The target was acylphosphatase from Lactobacillales.

Target sequence: MRKKLVFHGKLSEGGVKYVAQRYAMQFHLTGVSSRGPEGTVVAEVQGNEDAIDQFKKKMAAGNQFFSVDKIDEETIPEIDEKMFRIG

Starting minibinder sequence: GEPPTPADKELIAILVDLIEAGELDDDFPSFVVDYLKSARQLRRFMRHAAKRLREKGREREFRRAARLTVRAARRKGKSERYIRVAERYAQ

Computed backbone of the complex, before any changes:
């Protein structure tokens, strides 16, 4: 399963993309995270649906660098890839 | 000196991962400068980051990261005191 997630909140000018990469790797997800428009961070995450849910929960909890107010979600087609990269 | 904060530890871990993957770009130093707002905070982070990267044999890569941080700090209009902290590690 692959999902496009758009994170809204206090996201520290795209620095959250690095946190997303670390959490995605923890949950064995592939994909990409990048700076989005208007202060958002965009992540495409691919893997097990339960792992994607754990990733979403961990991002939603925030940490000392950021807080998340809302996550927009869209299911998108899977692609052939082997890592989670920074976009 | 001061011990690293939880934020320092997280930023250092991210820096190590980026260096080892060859993915360090200008966005990470900009992120550091935005979060570590004072010269004291930057000095604490840089001291512990330098030690960690030295232990991993990555002093050259850390010097490059410091040079990128100097550029980010200048772009963002940080004080001369703040910029000099990063410059000490960029040499």
């Amino acid at each position: 399963m692959r999902k496009k997630l758009v994170f809204h909140g206090k996201l520290s000018e795209g620095g959250v993309k690095y946190v997303a990469q670390r959490y995605a790797m923890q949950f064995h997800l592939t994909g990409v995270s990048s700076r989005g428009p208007e202060g958002t961070v965009v992540a495409e995450v691919q893997g097990n649906e339960d792992a994607i849910d754990q990733f979403k929960k961990k991002m939603a909890a925030g940490n000392q660098f950021f807080s998340v107010d809302k996550i927009d979600e869209e299911t998108i087609p899977e692609i052939d890839e082997k890592m989670f990269r920074i976009g | 000196g001061e011990p690293p904060t939880p934020a320092d530890k997280e930023l250092i871990a991210i820096l190590v991962d980026l260096i080892e993957a060859g993915e360090l770009d200008d966005d990470f130093p900009s992120f550091v400068v935005d979060y570590l707002k004072s010269a004291r905070q930057l000095r604490r982070f840089m001291r512990h980051a330098a030690k960690r990267l030295r232990e991993k044999g990555r002093e050259r890569e850390f010097r490059r990261a410091a040079r990128l941080t100097v550029r980010a700090a200048r772009r963002k209009g940080k004080s001369e005191r703040y910029i000099r902290v990063a410059e000490r590690y960029a040499q």

All structures and changes in binding were computed, and none was checked by experiment.

## Candidate 1

L11R+A13Q was predicted to impair binding severely relative to the starting design. In binder helix 1, L11 had rested against target F65, and A13 had grazed target R22. The candidate could not be placed reliably on the target. A charged arginine may have suited the nonpolar F65 ring poorly, although the mutations were not separated.

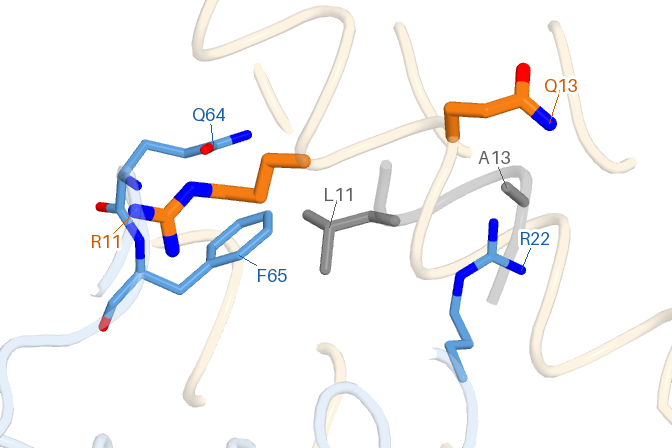
L11R+A13Q overlaid on the earlier pose near target R22, Q64 and F65, with old side chains gray, new ones orange and target residues blue. In every panel, a dashed line is a polar contact in that particular model; the text follows the consensus of the predictions, so the two can differ.

## Candidate 2

The calculation strongly disfavored I14V+Y35P. Binder I14 in helix 1 had contacted target Y18 and R22, while Y35 in helix 2 lay against target F65. No dependable complex emerged. Valine offers less nonpolar surface and proline tends to disrupt helices, so either could have been responsible.

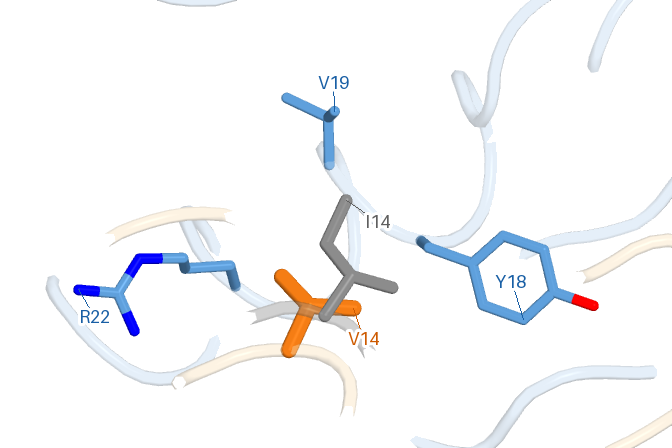
I14V beside target Y18, V19 and R22.

## Candidate 3

Computed binding went up with E23Q+D34S, which became the best design so far. In helix 2, binder D34 had sat near the similarly charged target E13, whereas S34 made neutral contact with it. Binder loop residue 23 traded a hydrogen bond to target Q21 for light contact with Q21, R85 and I86. Relief of charge repulsion was a plausible explanation, but neither mutation was tested alone.

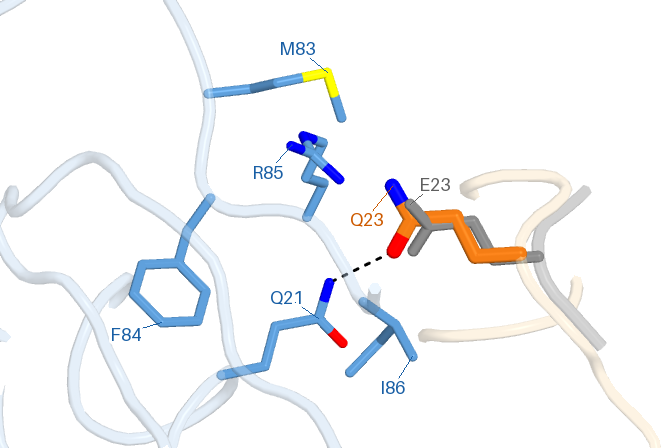
E23Q near target Q21, R85 and I86.

## Candidate 4

Q23I+D27Q was expected to reduce affinity sharply. Binder D27 in helix 2 had formed salt bridges with target K17 and R35, which neutral glutamine cannot retain. Isoleucine also removed the binder's loop amide near target Q21. Either loss might have mattered, but the new arrangement was too uncertain to interpret.

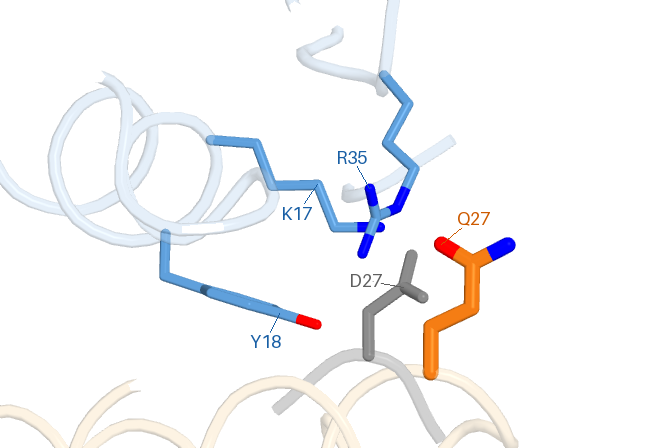
D27Q overlaid on the earlier pose beside target K17, Y18 and R35.

## Candidate 5

I14T+F28L was far inferior by the score. Binder I14 and F28, from helices 1 and 2, had both pressed against target Y18, with F28 adding a backbone hydrogen bond. No reliable placement was found. A polar threonine and the loss of an aromatic ring may together have eroded the nonpolar surroundings of that tyrosine.

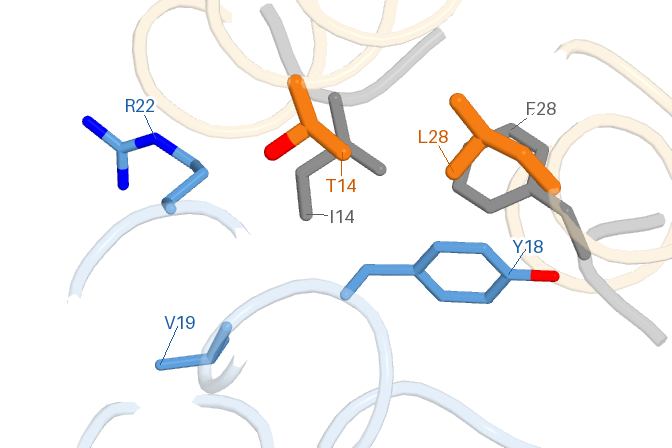
I14T+F28L around target Y18, V19 and R22.

## Candidate 6

E10Q+S30T left computed binding essentially unchanged and was not retained. In helix 1, binder Q10 kept the contact with target F65 but lost the hydrogen bond to Q64. Binder residue 30 in helix 2 still only brushed target E13, and binder A13 gained a backbone hydrogen bond to target R22. The negative charge at position 10 appeared dispensable here.

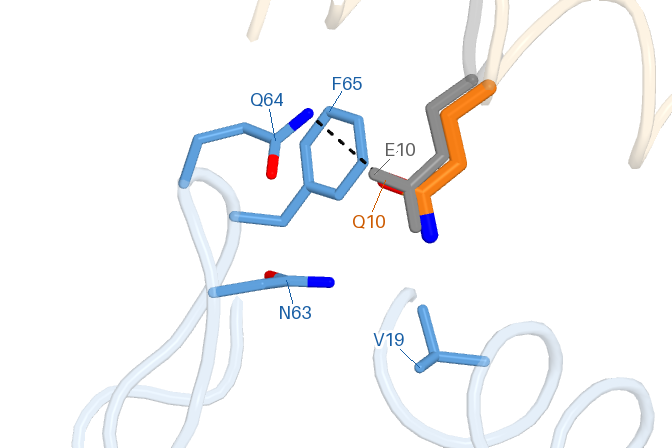
E10Q near target N63, Q64 and F65.

## Candidate 7

I14Y+D27E scored about level with the best design so far and was not adopted. Binder Y14 kept contact with target Y18 and R22, reached V19 and F65, and hydrogen-bonded to N63. Binder E27 preserved the salt bridges, and Q23 engaged target R85 and I86. These gains may have been offset by the loss of polar links from binder E10 to target Q64 and from binder D25 to target K17 and Y18.

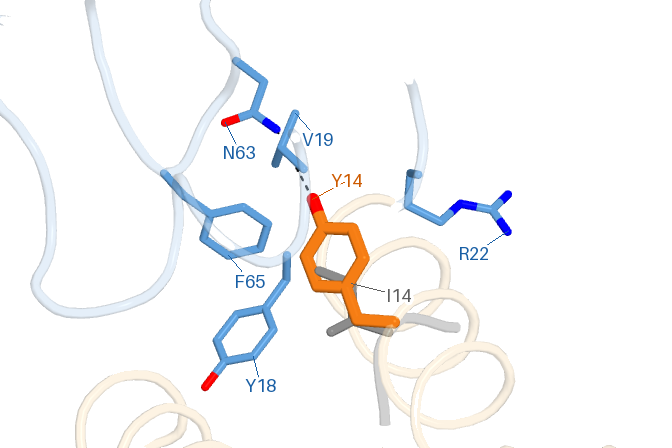
I14Y among target Y18, V19, R22, N63 and F65.

## Candidate 8

With P6D+F31Q, computed binding fell steeply. Binder P6 in helix 1 had only skimmed target Q64, but F31 in helix 2 had covered target S12, G15 and F65. The candidate had no trustworthy bound model. Glycine leaves backbone exposed for a flat ring to lie on, so glutamine was possibly a poor substitute, though P6D may have contributed.

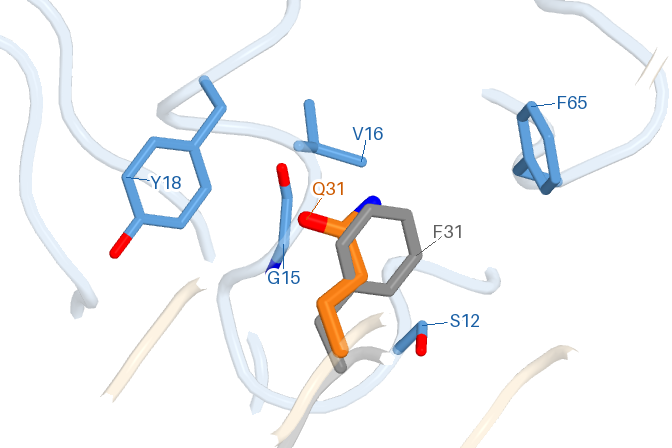
F31Q facing target S12, G15 and F65.

## Candidate 9

L11M+Y35N was favored by the calculation, and both mutations were carried forward. Binder M11 contacted target F65, as leucine had. Binder N35 gave up the tyrosine's contact with target Q64, stayed against F65 and hydrogen-bonded to S12. Binder A7 also gained a backbone hydrogen bond to target Q64. A flexible methionine and a smaller polar residue may jointly have let the helices settle around F65.

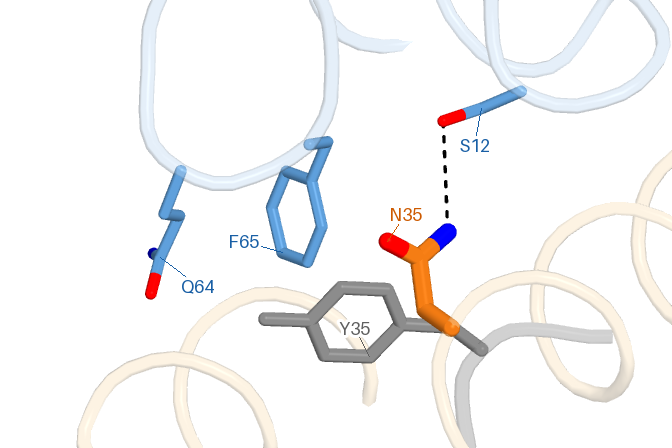
Y35N beside target S12, Q64 and F65.

## Candidate 10

I14L+A21L was predicted to improve binding greatly and became the best design so far. Binder L14 retained target Y18 and R22 and added V19. Farther along helix 1, where A21 had made no lasting contact, L21 met target M25. Binder L18 also reached target I86, and binder A13 gained a backbone hydrogen bond to target R22. Broader hydrophobic coverage of the target helix probably helped, with each leucine's share unresolved.

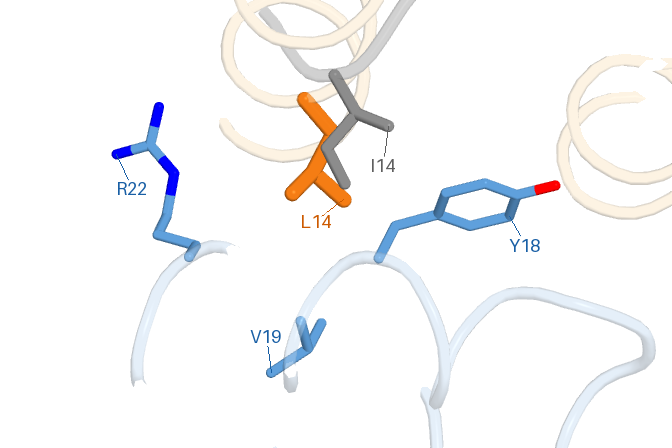
I14L against target Y18, V19 and R22.

## Candidate 11

A large drop in affinity was expected for E10K+Q23Y. Binder E10 had hydrogen-bonded to target N63 and Q64, and binder Q23 to target Q21 and the I86 backbone. Charge reversal and a bulky ring could each have disturbed these bonds, but the complex was not modelled with confidence.

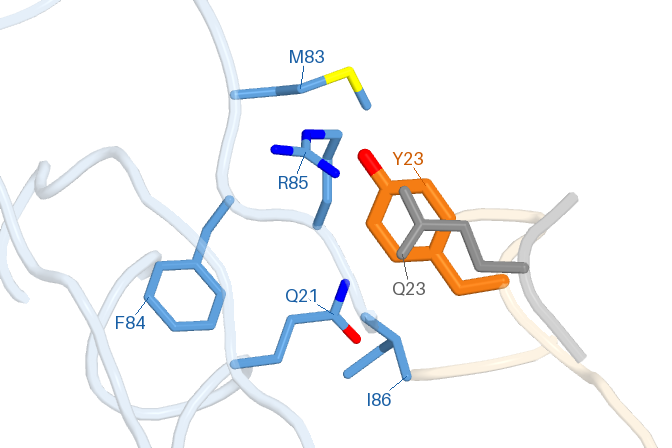
Q23Y near target Q21, R85 and I86.

## Candidate 12

E10Y+L14K was heavily disfavored by the calculation. It replaced the binder carboxylate that had bonded to target N63 and Q64, along with the leucine beside target Y18, V19 and R22. The binding mode was uncertain. Lysine would plausibly be unwelcome on a nonpolar patch bordered by arginine, although the new tyrosine could also have interfered.

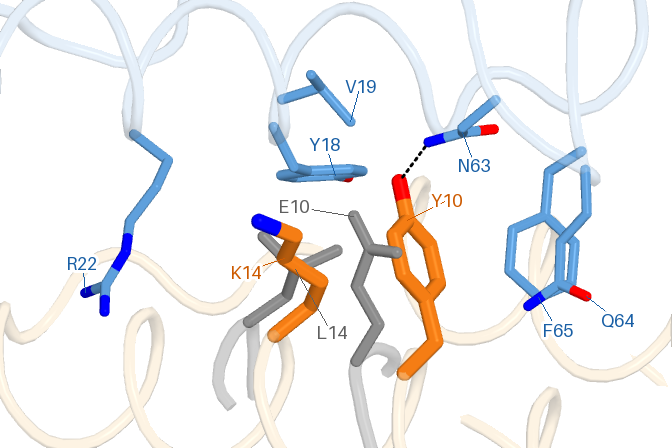
E10Y+L14K with target Y18, V19, R22, N63, Q64 and F65.

## Candidate 13

A7N+Q23N proved much inferior by the score. In helix 1, binder N7 only grazed target Q64, losing alanine's backbone hydrogen bond there and its contact with F65. Binder N23 lost glutamine's hydrogen bonds to target Q21 and I86, and binder E10 lost its bond to target N63. Asparagine may have been too large at position 7, too short at 23, or both.

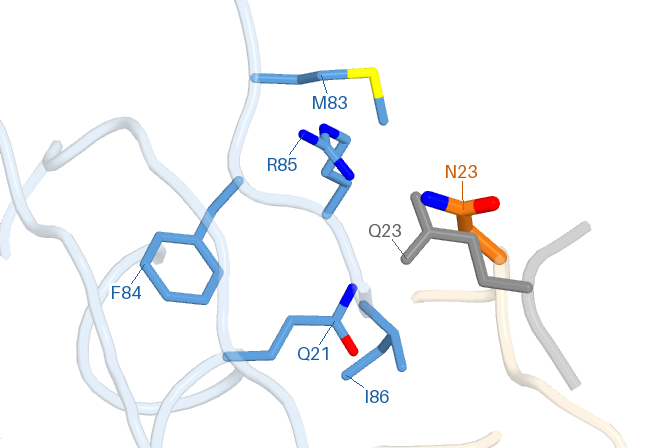
Q23N beside target Q21, M83, R85 and I86.

## Candidate 14

Computed binding went far down with L18Y+D25A. Binder L18 in helix 1 had nestled against target Y18 and I86. Binder loop residue D25 had formed a salt bridge with target K17 and a hydrogen bond with target Y18, which alanine's side chain cannot supply. Without a credible bound model, that loss could not be distinguished from crowding by the new tyrosine.

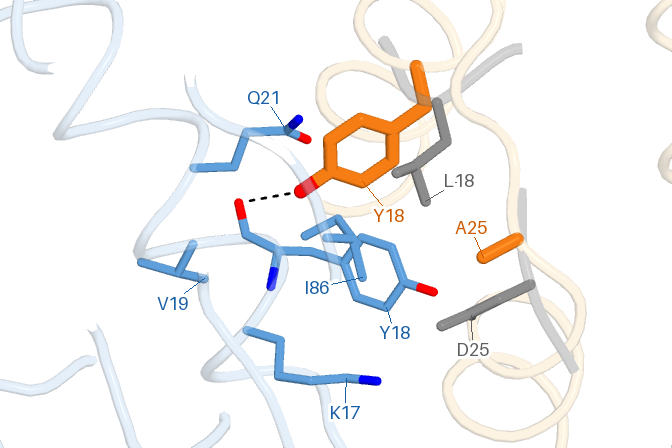
L18Y+D25A near target K17, Y18 and I86.

## Candidate 15

M11Y+D17Y was predicted to impair binding greatly. In helix 1, binder M11 had touched target F65, and binder D17 had paired with the positive charge of target R22. No convincing placement resulted. Removal of that salt bridge and added bulk beside F65 were both possible causes.

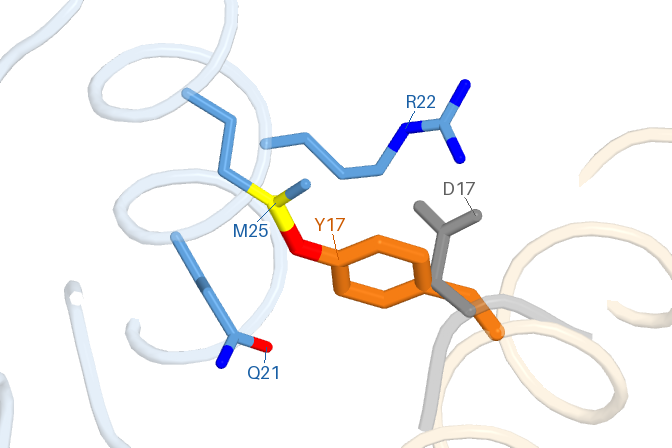
D17Y beside target Q21, R22 and M25.

## Candidate 16

L14W+L18Y was expected to reduce affinity by a wide margin. Binder W14 kept target V19 and R22 but exchanged target Y18 for F65. The binder's new Y18 contacted target Y18 and hydrogen-bonded to its backbone, but lost target I86. Binder A7, E10 and A13 lost hydrogen bonds to target Q64, N63 and R22, respectively, suggesting that the larger rings together displaced helix 1.

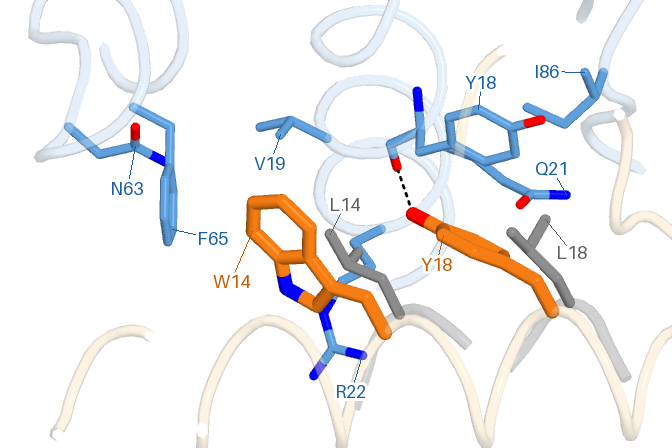
L14W+L18Y among target Y18, V19, R22, F65 and I86.

## Candidate 17

By the score, S30A+F31A was far inferior. Binder S30 had made only glancing contact with target E13, whereas F31 had spanned target S12, G15 and F65. Loss of the ring seemed the likelier cause, but it was not isolated, and the candidate's position remained uncertain.

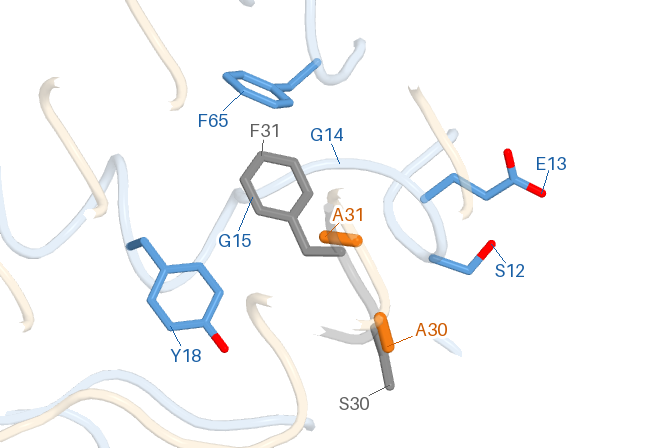
S30A+F31A near target S12, E13, G15 and F65.

## Candidate 18

F31D+K76R sharply lowered computed binding. Binder K76 in helix 4 had formed a salt bridge with target E13, which arginine could in principle preserve. Aspartate at binder position 31 removed the ring from target S12, G15 and F65 and might have repelled nearby E13. No reliable complex was available to support this reading.

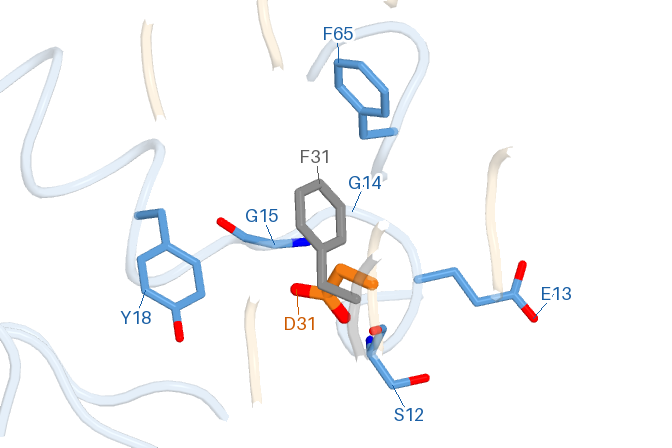
F31D facing target S12, E13, G15 and F65.

## Overall design and target preferences

Candidate 10 was the best overall. It carried L11M+I14L+A21L+E23Q+D34S+Y35N, had a confidently modelled interface, and was predicted to bind far better than the starting design.

Final sequence: GEPPTPADKEMIALLVDLIELGQLDDDFPSFVVSNLKSARQLRRFMRHAAKRLREKGREREFRRAARLTVRAARRKGKSERYIRVAERYAQ

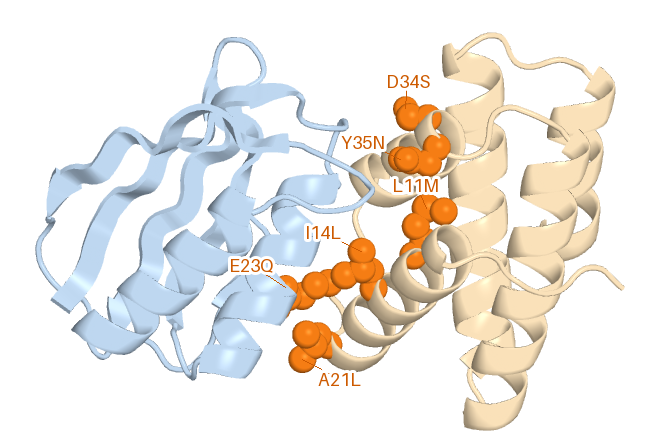
The final complex, with the target pale blue, the binder pale orange and side chains differing from the start as orange spheres.

The predictions favored a binder with moderately sized hydrophobic side chains along helix 1: leucines at 14, 18 and 21 over target Y18, V19, M25 and I86, and A7 and M11 against target F65. In helix 2, they favored keeping aromatic F28 beside target Y18 and F31 over target G15, with a compact N35 next to target F65.

Around this core, the preferred design matched charges, pairing binder D17 with target R22, D25 with K17, D27 with K17 and R35, and K76 with E13. It placed a neutral serine at 34 near target E13. Longer polar side chains supplied hydrogen bonds, from binder E10 to target N63 and Q64 and from binder Q23 to target Q21 and I86.

Because mutations came in pairs, individual preferences remained inferences. The predictions disfavored candidates that removed the rings at binder 28 or 31, neutralized the acids at 17, 25 or 27, put positive charge at 10, 11 or 14, enlarged 18 to tyrosine, or introduced proline at 35.